# Side-chain edits in a minibinder against an axolotl RGS10

A loop phenylalanine was the most distinctive residue of the target site, with both helices of a 67-residue minibinder gathered around it. The target was regulator of G-protein signaling 10 (RGS10), isoform X1, from Ambystoma mexicanum, and the sequence used may represent only one domain. All structures and binding effects described here were computed, and none was measured.

Target sequence: MFTRAVSRLSRKRPPSEINDEGSASISNNHHRRTSRWATSLENLLEDPEGVKQFREFLRKEFSEENVLFWLACEDFKKSSDRKQMHEKARQIFASFLSNKASAQVNVEGQSRMSETILEQPHLLMFQKLQDQIFNLMKYDSYSRFLKSDAFLQSKQMEEKQQHERQDPLENTAKRASRTFNT

Starting binder sequence: MSQPMRYALLRYANYVKKYDEAAERRRRNGRTAQDDADLAQADEFIGETVDEIMAQARRDAREAARQ

Modelled complex:
Amino acid sequence: MFTRAVSRLSRKRPPSEINDEGSASISNNHHRRTSRWATSLENLLEDPEGVKQFREFLRKEFSEENVLFWLACEDFKKSSDRKQMHEKARQIFASFLSNKASAQVNVEGQSRMSETILEQPHLLMFQKLQDQIFNLMKYDSYSRFLKSDAFLQSKQMEEKQQHERQDPLENTAKRASRTFNT
Amino acid sequence: MSQPMRYALLRYANYVKKYDEAAERRRRNGRTAQDDADLAQADEFIGETVDEIMAQARRDAREAARQ
Repeated sequence: MFTRAVSRLSRKRPPSEINDEGSASISNNHHRRTSRWATSLENLLEDPEGVKQFREFLRKEFSEENVLFWLACEDFKKSSDRKQMHEKARQIFASFLSNKASAQVNVEGQSRMSETILEQPHLLMFQKLQDQIFNLMKYDSYSRFLKSDAFLQSKQMEEKQQHERQDPLENTAKRASRTFNT
Repeated sequence: MSQPMRYALLRYANYVKKYDEAAERRRRNGRTAQDDADLAQADEFIGETVDEIMAQARRDAREAARQ
């Protein structure tokens, strides 16, 4: 009896020789959090748990402002009207770009953020600066994050959890035909 | 300038800035365990980054000689 097979039919892609064993394993790795995080910085930043861990790593390296600036720029591009754009643009400038910013990021071209452009903001006004910070993280901090104890521990815990899930019936004397406990 | 050198220099500048900020907080507000830890950690990062910059400079020089 397939108690796991019913779960398999509803939880896994249909197995097939269209999707051979290697392909199925690759798909499972791509659905895991840490495998997606290791594929790209974009994937890491799309996952709230990934952002949480990457912020913690960057804080330990005195550079958390870089991801905070990046996130603020993403939120800025979601502004619903010009009032929100003005408000968010001034907040980003004051927090990250002004000479007195408490979380100043190190980017080129920030001096072009005059009062004139802050008075007439547009959705892509921070894009070149955001790209600089993204590339700084991608080619520097992100590489070290993937080697960090925190990331490797998260990956190890996911692999252990997946291993136990793939092998739950080796831990019980009774298999599928007698599982009426659920 | 190579991109690895550019990133190392930016990181160095950041650590110096953070060191100076922690030193200024301690001077103005008195010593705290957190600022002392920040100063020690930033100082360690500065030293490591200087070593990295010097190693990267040698790599860049070898690459330039091949061109």

In the starting model, binder Tyr15 and Lys18 of helix 1 and Asp38, Gln41, Ala42 and Phe45 of helix 2 surrounded this residue, target Phe62. Binder Asn14 and Lys18 hydrogen-bonded to its backbone. Nearer the binder's N-terminus, Tyr7 and Arg11 met a helical stretch of the target running from Asn135 to Arg144. Each mutant was built on the current lead, the best design up to that point, and compared with it. All edits refer to the binder.

## p.Gln41Arg + p.Phe45Ile

In the p.Gln41Arg + p.Phe45Ile mutant, the predicted interaction with the target was greatly weakened. Binder Gln41 had rested against target Phe62, and Phe45 against Glu61 and Phe62. The mutant could not be placed reliably on the target. Adding a charge while removing an aromatic ring may have spoiled the enclosure of Phe62, but the two effects could not be separated.

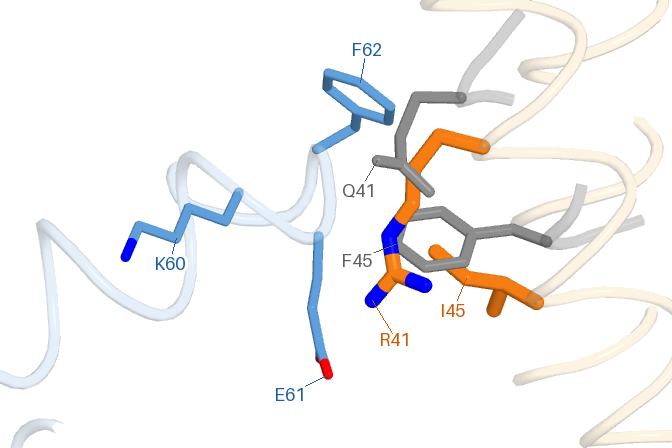
Close-up of p.Gln41Arg + p.Phe45Ile with target Lys60, Glu61 and Phe62, showing old side chains in gray, new ones in orange and target residues in blue. In every panel, a dashed line is a polar contact in that particular model; the text follows the consensus of the predictions, so the two can differ.

## p.Leu10Gln

The predicted affinity of p.Leu10Gln came out far behind that of the current lead. Binder Leu10, in helix 1, had only grazed target Asn106 and Leu136, yet its polar replacement left no dependable model of the complex. Such light contacts did not explain so large a loss.

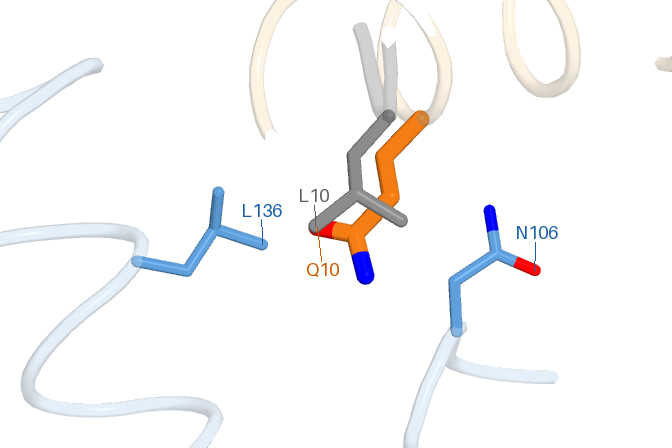
Close-up of p.Leu10Gln with target Asn106 and Leu136.

## p.Tyr7Trp + p.Ala13Gly

The computed verdict on p.Tyr7Trp + p.Ala13Gly was that it strongly destabilized binding. Binder Tyr7 had lain across target Asn135, Leu136, Tyr139 and Asp140, while Ala13 had brushed Asn106. The mutant's placement was uncertain. The larger indole may have fitted poorly, or glycine may have loosened helix 1.

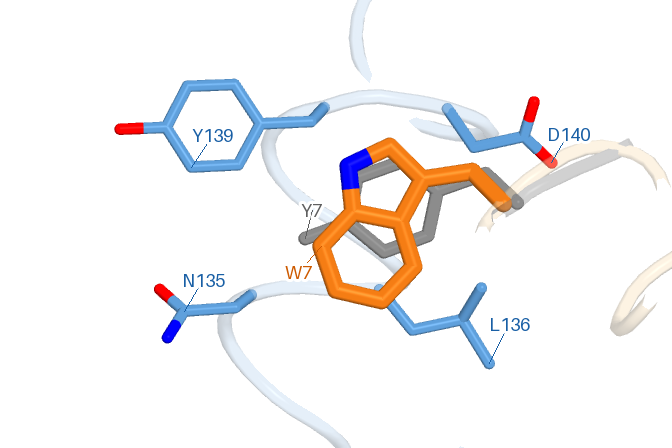
Close-up of p.Tyr7Trp, laid onto the earlier design's pose, with target Asn135, Leu136, Tyr139 and Asp140.

## p.Leu10Ala

With p.Leu10Ala, the modelled interaction was much weaker. Alanine suits a helix but offers little reach toward target Asn106 and Leu136, and no trustworthy complex emerged. The starting design thus appeared more sensitive at position 10 than the sparse contacts of leucine suggested.

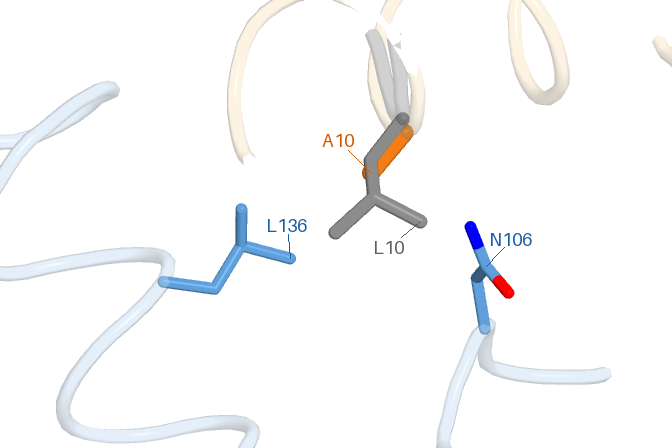
Close-up of p.Leu10Ala with target Asn106 and Leu136.

## p.Tyr15Phe + p.Phe45Tyr

Set against the current lead, p.Tyr15Phe + p.Phe45Tyr came out behind in predicted affinity. The edits removed a hydroxyl from one ring beside target Phe62 and added one to another. Binder Phe15 kept its contact with Phe62 and also reached Glu61. Binder Tyr45 stayed on Phe62 but exchanged Glu61 for Lys60, hydrogen-bonding to its backbone. The new bond may not have repaid the cost of drawing a hydroxyl out of water, although neither edit was isolated in this background.

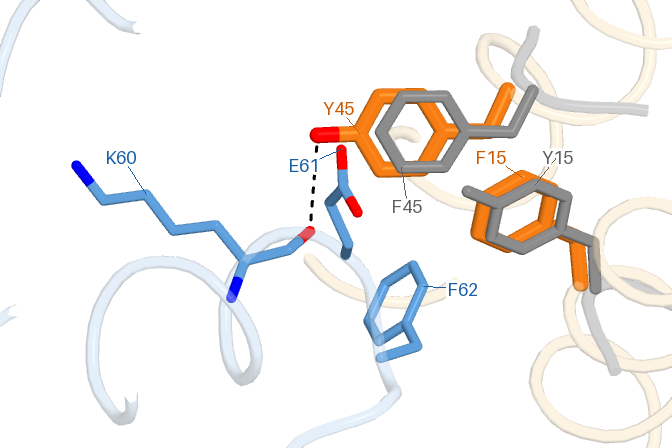
Close-up of p.Tyr15Phe + p.Phe45Tyr with target Lys60, Glu61 and Phe62.

## p.Tyr7Ile + p.Arg11Asp

The p.Tyr7Ile + p.Arg11Asp pair was computed to be severely destabilizing for binding, and no bound arrangement could be assigned with confidence. Binder Arg11 had lain against target Asp140 and Arg144, forming a salt bridge with the former despite the nearby positive charge of the latter. Aspartate would be expected to repel Asp140, while isoleucine lacked the broad ring of Tyr7. Either edit could have been responsible.

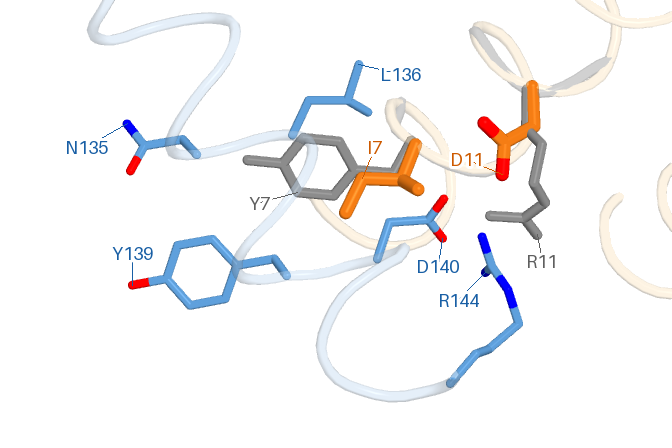
Close-up of p.Tyr7Ile + p.Arg11Asp, laid onto the earlier design's pose, with target Asn135, Leu136, Tyr139, Asp140 and Arg144.

## p.Lys17Trp + p.Lys18Val

In the p.Lys17Trp + p.Lys18Val mutant, the interaction was predicted to be sharply weakened. Binder Lys17 had hydrogen-bonded to the side chain and backbone of target Gln104. Binder Lys18 had touched Phe62, bonded to its backbone and formed a salt bridge with Glu65. The mutant had no well-defined position on the target, plausibly because these hydrophobic replacements could not reproduce the lysines' polar network.

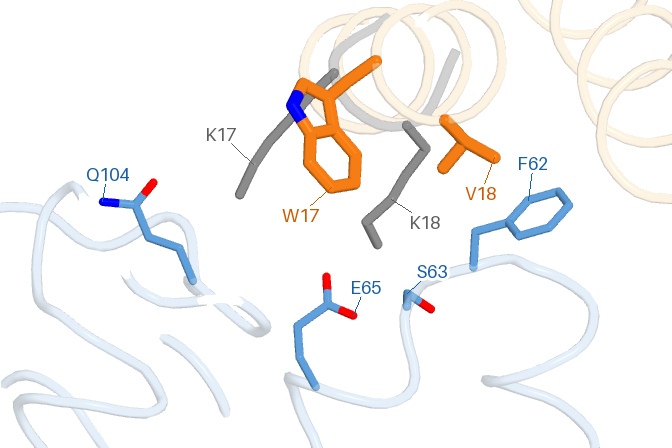
Close-up of p.Lys17Trp + p.Lys18Val with target Phe62, Ser63, Glu65 and Gln104.

## p.Arg6Tyr + p.Arg58Glu

The predicted affinity of p.Arg6Tyr + p.Arg58Glu came out far ahead, and this mutant became the current lead. Binder Arg6 had formed a salt bridge with target Glu108, which Tyr6 only skimmed. Position 58, in helix 2, made no lasting contact with the target as either residue. The contacts therefore did not explain the gain. The lower positive charge or an effect on the binder's own fold may have contributed, and neither edit could be credited alone.

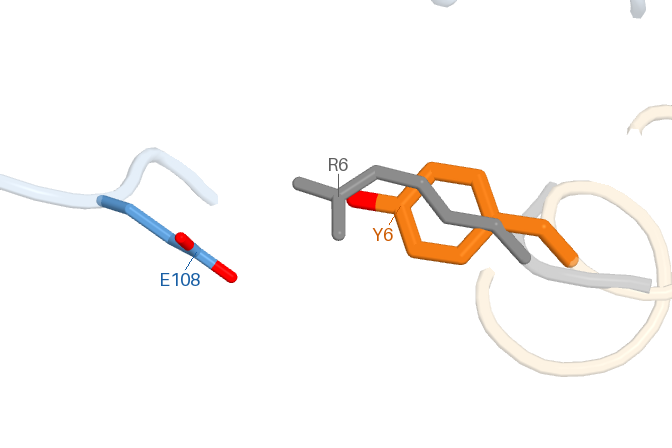
Close-up of p.Arg6Tyr with target Glu108.

## p.Leu10Phe

On the new lead, p.Leu10Phe was calculated to destabilize binding heavily. Binder Phe10 pressed against target Asn106 and Leu136, which leucine had hardly met. Closer contact was evidently not enough, and the rigid ring may have been too bulky for this position.

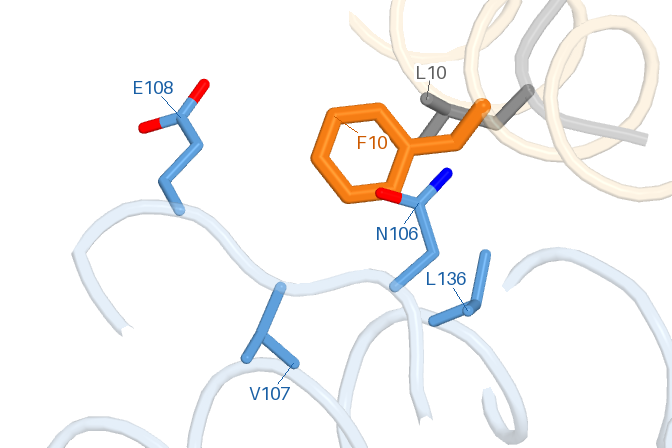
Close-up of p.Leu10Phe with target Asn106, Val107, Glu108 and Leu136.

## p.Gln41Met

With p.Gln41Met, the predicted interaction was greatly weakened. Methionine lay against target Phe62 just as glutamine had, so the contacts offered no explanation. A polar amide may suit this position better than a hydrophobic group of similar length.

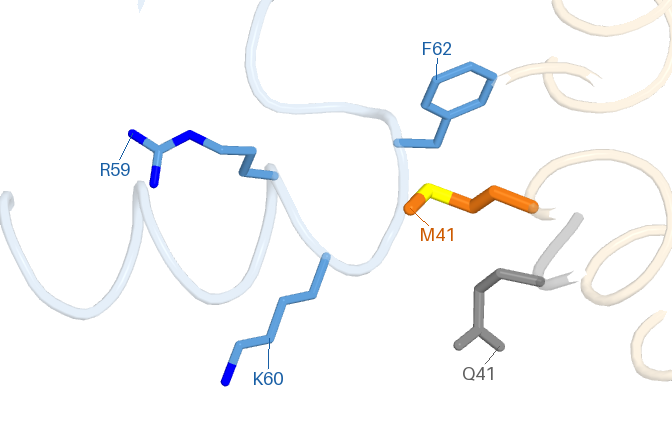
Close-up of p.Gln41Met with target Arg59, Lys60 and Phe62.

## p.Ala42Leu

The p.Ala42Leu mutant came out ahead in predicted affinity and was carried forward as the current lead. Both residues touched target Phe62 from helix 2, but leucine probably covered more of the ring with nonpolar surface. The gain came despite some rearrangement: binder Tyr15 and Lys18 no longer packed against Phe62, and Phe45 lost its contact with Glu61.

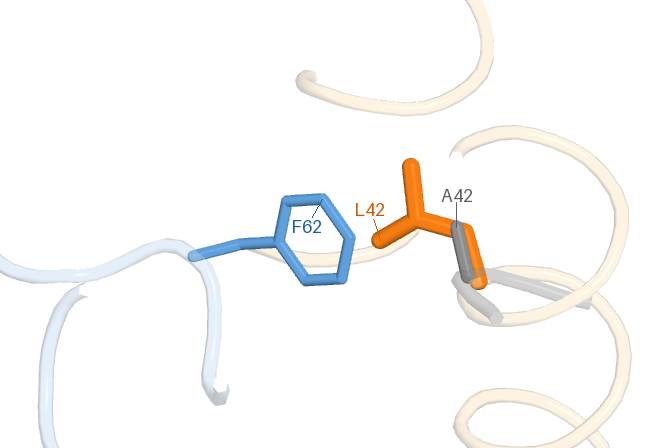
Close-up of p.Ala42Leu with target Phe62.

## p.Tyr15Phe

The computed verdict on p.Tyr15Phe was roughly neutral for binding, and the edit was not retained. Binder position 15 now made only glancing contact with target Glu61, with or without its hydroxyl. The binder shifted on the target and its Tyr7 lost contact with Asn135, at little apparent cost. The hydroxyl at position 15 therefore seemed dispensable in this lead.

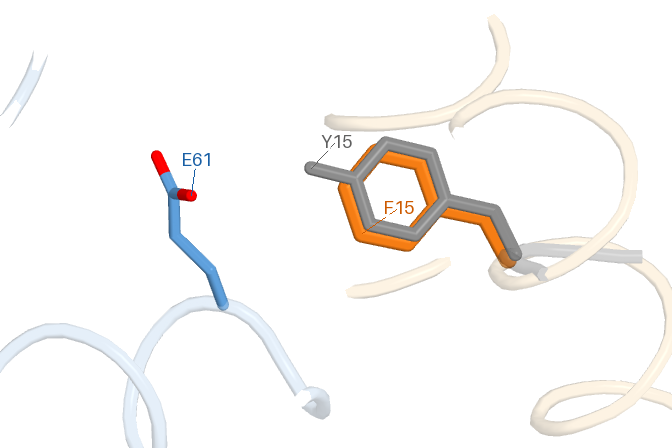
Close-up of p.Tyr15Phe with target Glu61.

## p.Leu10Gln on the lead carrying p.Ala42Leu

In this p.Leu10Gln mutant, the predicted interaction was essentially preserved, and the lead was unchanged. Binder Gln10 hydrogen-bonded to target Asn106 and rested against Leu136, where leucine had lightly touched both. The same edit had been very costly in the starting design. The edits adopted since then may have secured the complex enough to accommodate it, a reminder that an edit's effect can depend on its background.

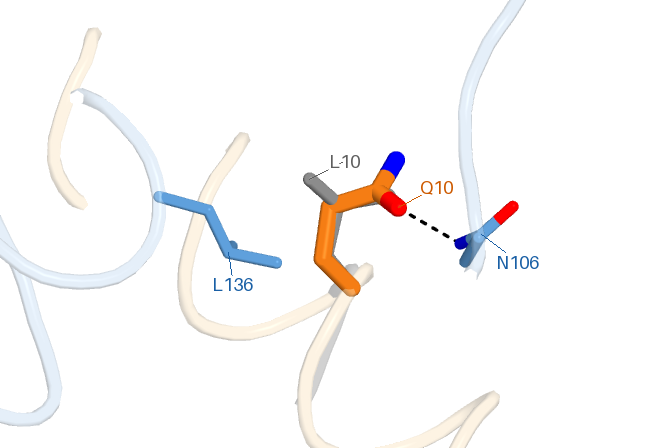
Close-up of p.Leu10Gln with target Asn106 and Leu136.

## p.Tyr7Phe + p.Arg11Gln

The modelled affinity of p.Tyr7Phe + p.Arg11Gln fell far behind that of the current lead. Binder Phe7 kept target Leu136 and Tyr139 but lost the polar Asn135 and Asp140. Binder Gln11 formed no salt bridge and scarcely reached Asp140 or Arg144. The binder also shifted, and a contact that its Gln3 made with Tyr139 in the lead disappeared. Both edits loosened the hold on Asp140, which may account for their joint effect.

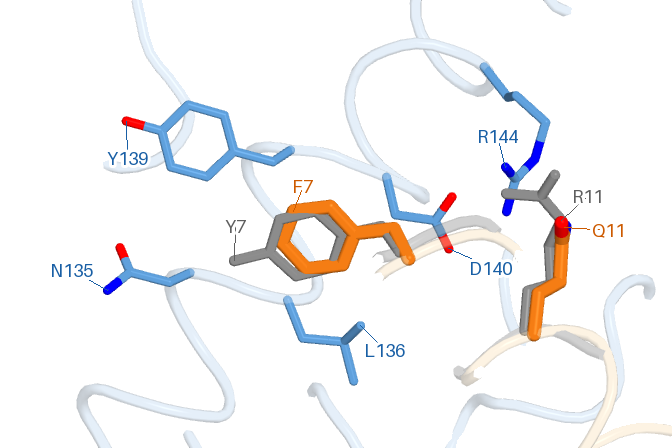
Close-up of p.Tyr7Phe + p.Arg11Gln with target Asn135, Leu136, Tyr139, Asp140 and Arg144.

## p.Tyr7Thr

The p.Tyr7Thr edit was predicted to be destabilizing for binding. The short threonine reached only target Asp140, giving up Asn135, Leu136 and Tyr139, and binder Arg11 ceased to pack against Asp140. This single edit suggested that a hydroxyl without the ring could not replace tyrosine.

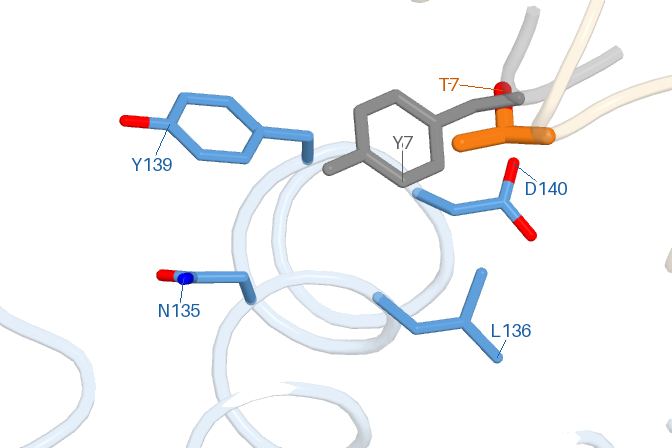
Close-up of p.Tyr7Thr with target Asn135, Leu136, Tyr139 and Asp140.

## p.Ala8Leu + p.Lys18His

In the p.Ala8Leu + p.Lys18His mutant, the computed interaction was about the same, so neither edit was adopted. Binder position 8 had no persistent target contact before or after. Binder His18 kept the hydrogen bond to the backbone of target Phe62, packed against that residue, and replaced the salt bridge to Glu65 with a hydrogen bond.

Binder Lys17 took up a salt bridge with Glu65 and moved its hydrogen bond from the side chain of Gln104 to the backbone. Meanwhile, binder Gln3 lost contact with Tyr139, and Tyr7 with Asp140. These gains and losses may have cancelled.

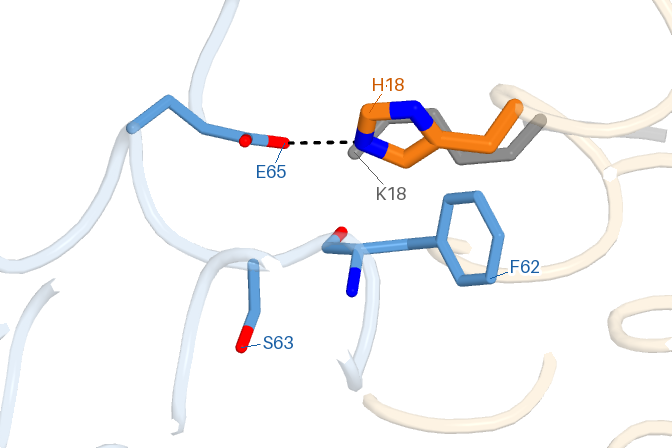
Close-up of p.Lys18His with target Phe62, Ser63 and Glu65.

## p.Tyr7Lys

The predicted affinity of p.Tyr7Lys came out far behind the current lead. Lysine reached target Tyr139 and Asp140 but not Asn135 or Leu136, and no salt bridge to Asp140 appeared. Binder Gln3 also lost its packing against Tyr139, as did Arg11 against Asp140. A flexible, charged chain seemed a poor substitute for a flat ring spanning this helical surface.

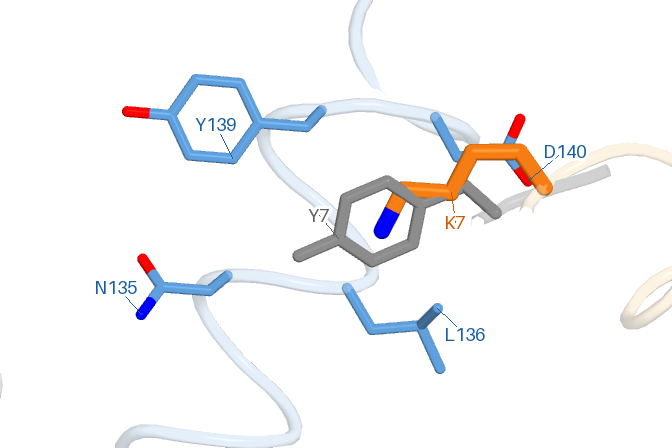
Close-up of p.Tyr7Lys with target Asn135, Leu136, Tyr139 and Asp140.

## The resulting design and the preferences of the site

The best design overall carried p.Arg6Tyr + p.Ala42Leu + p.Arg58Glu. Its interface was modelled with confidence, and its predicted binding was far better than that of the starting design.

Final binder sequence: MSQPMYYALLRYANYVKKYDEAAERRRRNGRTAQDDADLAQLDEFIGETVDEIMAQAERDAREAARQ

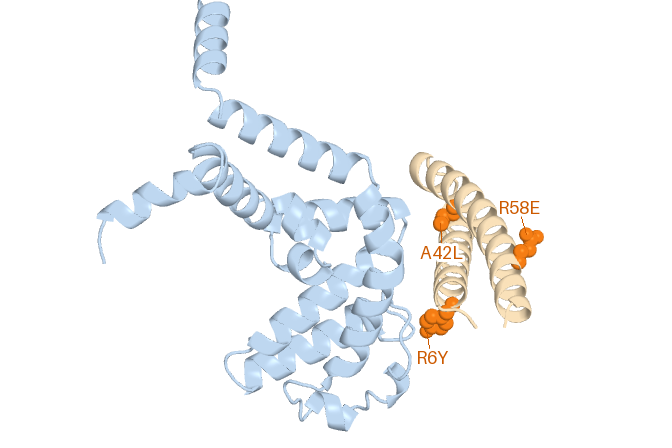
The whole final complex, with the target in pale blue, the binder in pale orange and side chains that differ from the start as orange spheres.

Around target Phe62, the predictions favored an enclosure formed by binder Asp38, Gln41, Leu42 and Phe45, with leucine preferred to alanine at 42 and glutamine to methionine at 41. Next to it, they favored polar side chains at binder positions 14, 17 and 18, able to bond to the Phe62 backbone, Gln104 and Glu65. Histidine at 18 was tolerated in a paired edit, whereas hydrophobic residues at both 17 and 18 were not.

On the helix bearing target Asn135 to Asp140, the predictions favored tyrosine at binder position 7, as every mutant that replaced it did worse. They also supported a long, positive side chain at 11 facing Asp140, although Arg11 was only ever changed together with Tyr7. Position 10 was best kept medium-sized, as leucine or, in the improved background, glutamine, with alanine and phenylalanine to be avoided. Tyr6 and Glu58 were favored as a pair. More generally, the predictions argued against adding bulk or hydrophobicity merely to gain contact: it helped at position 42 but was costly at 10 and 41.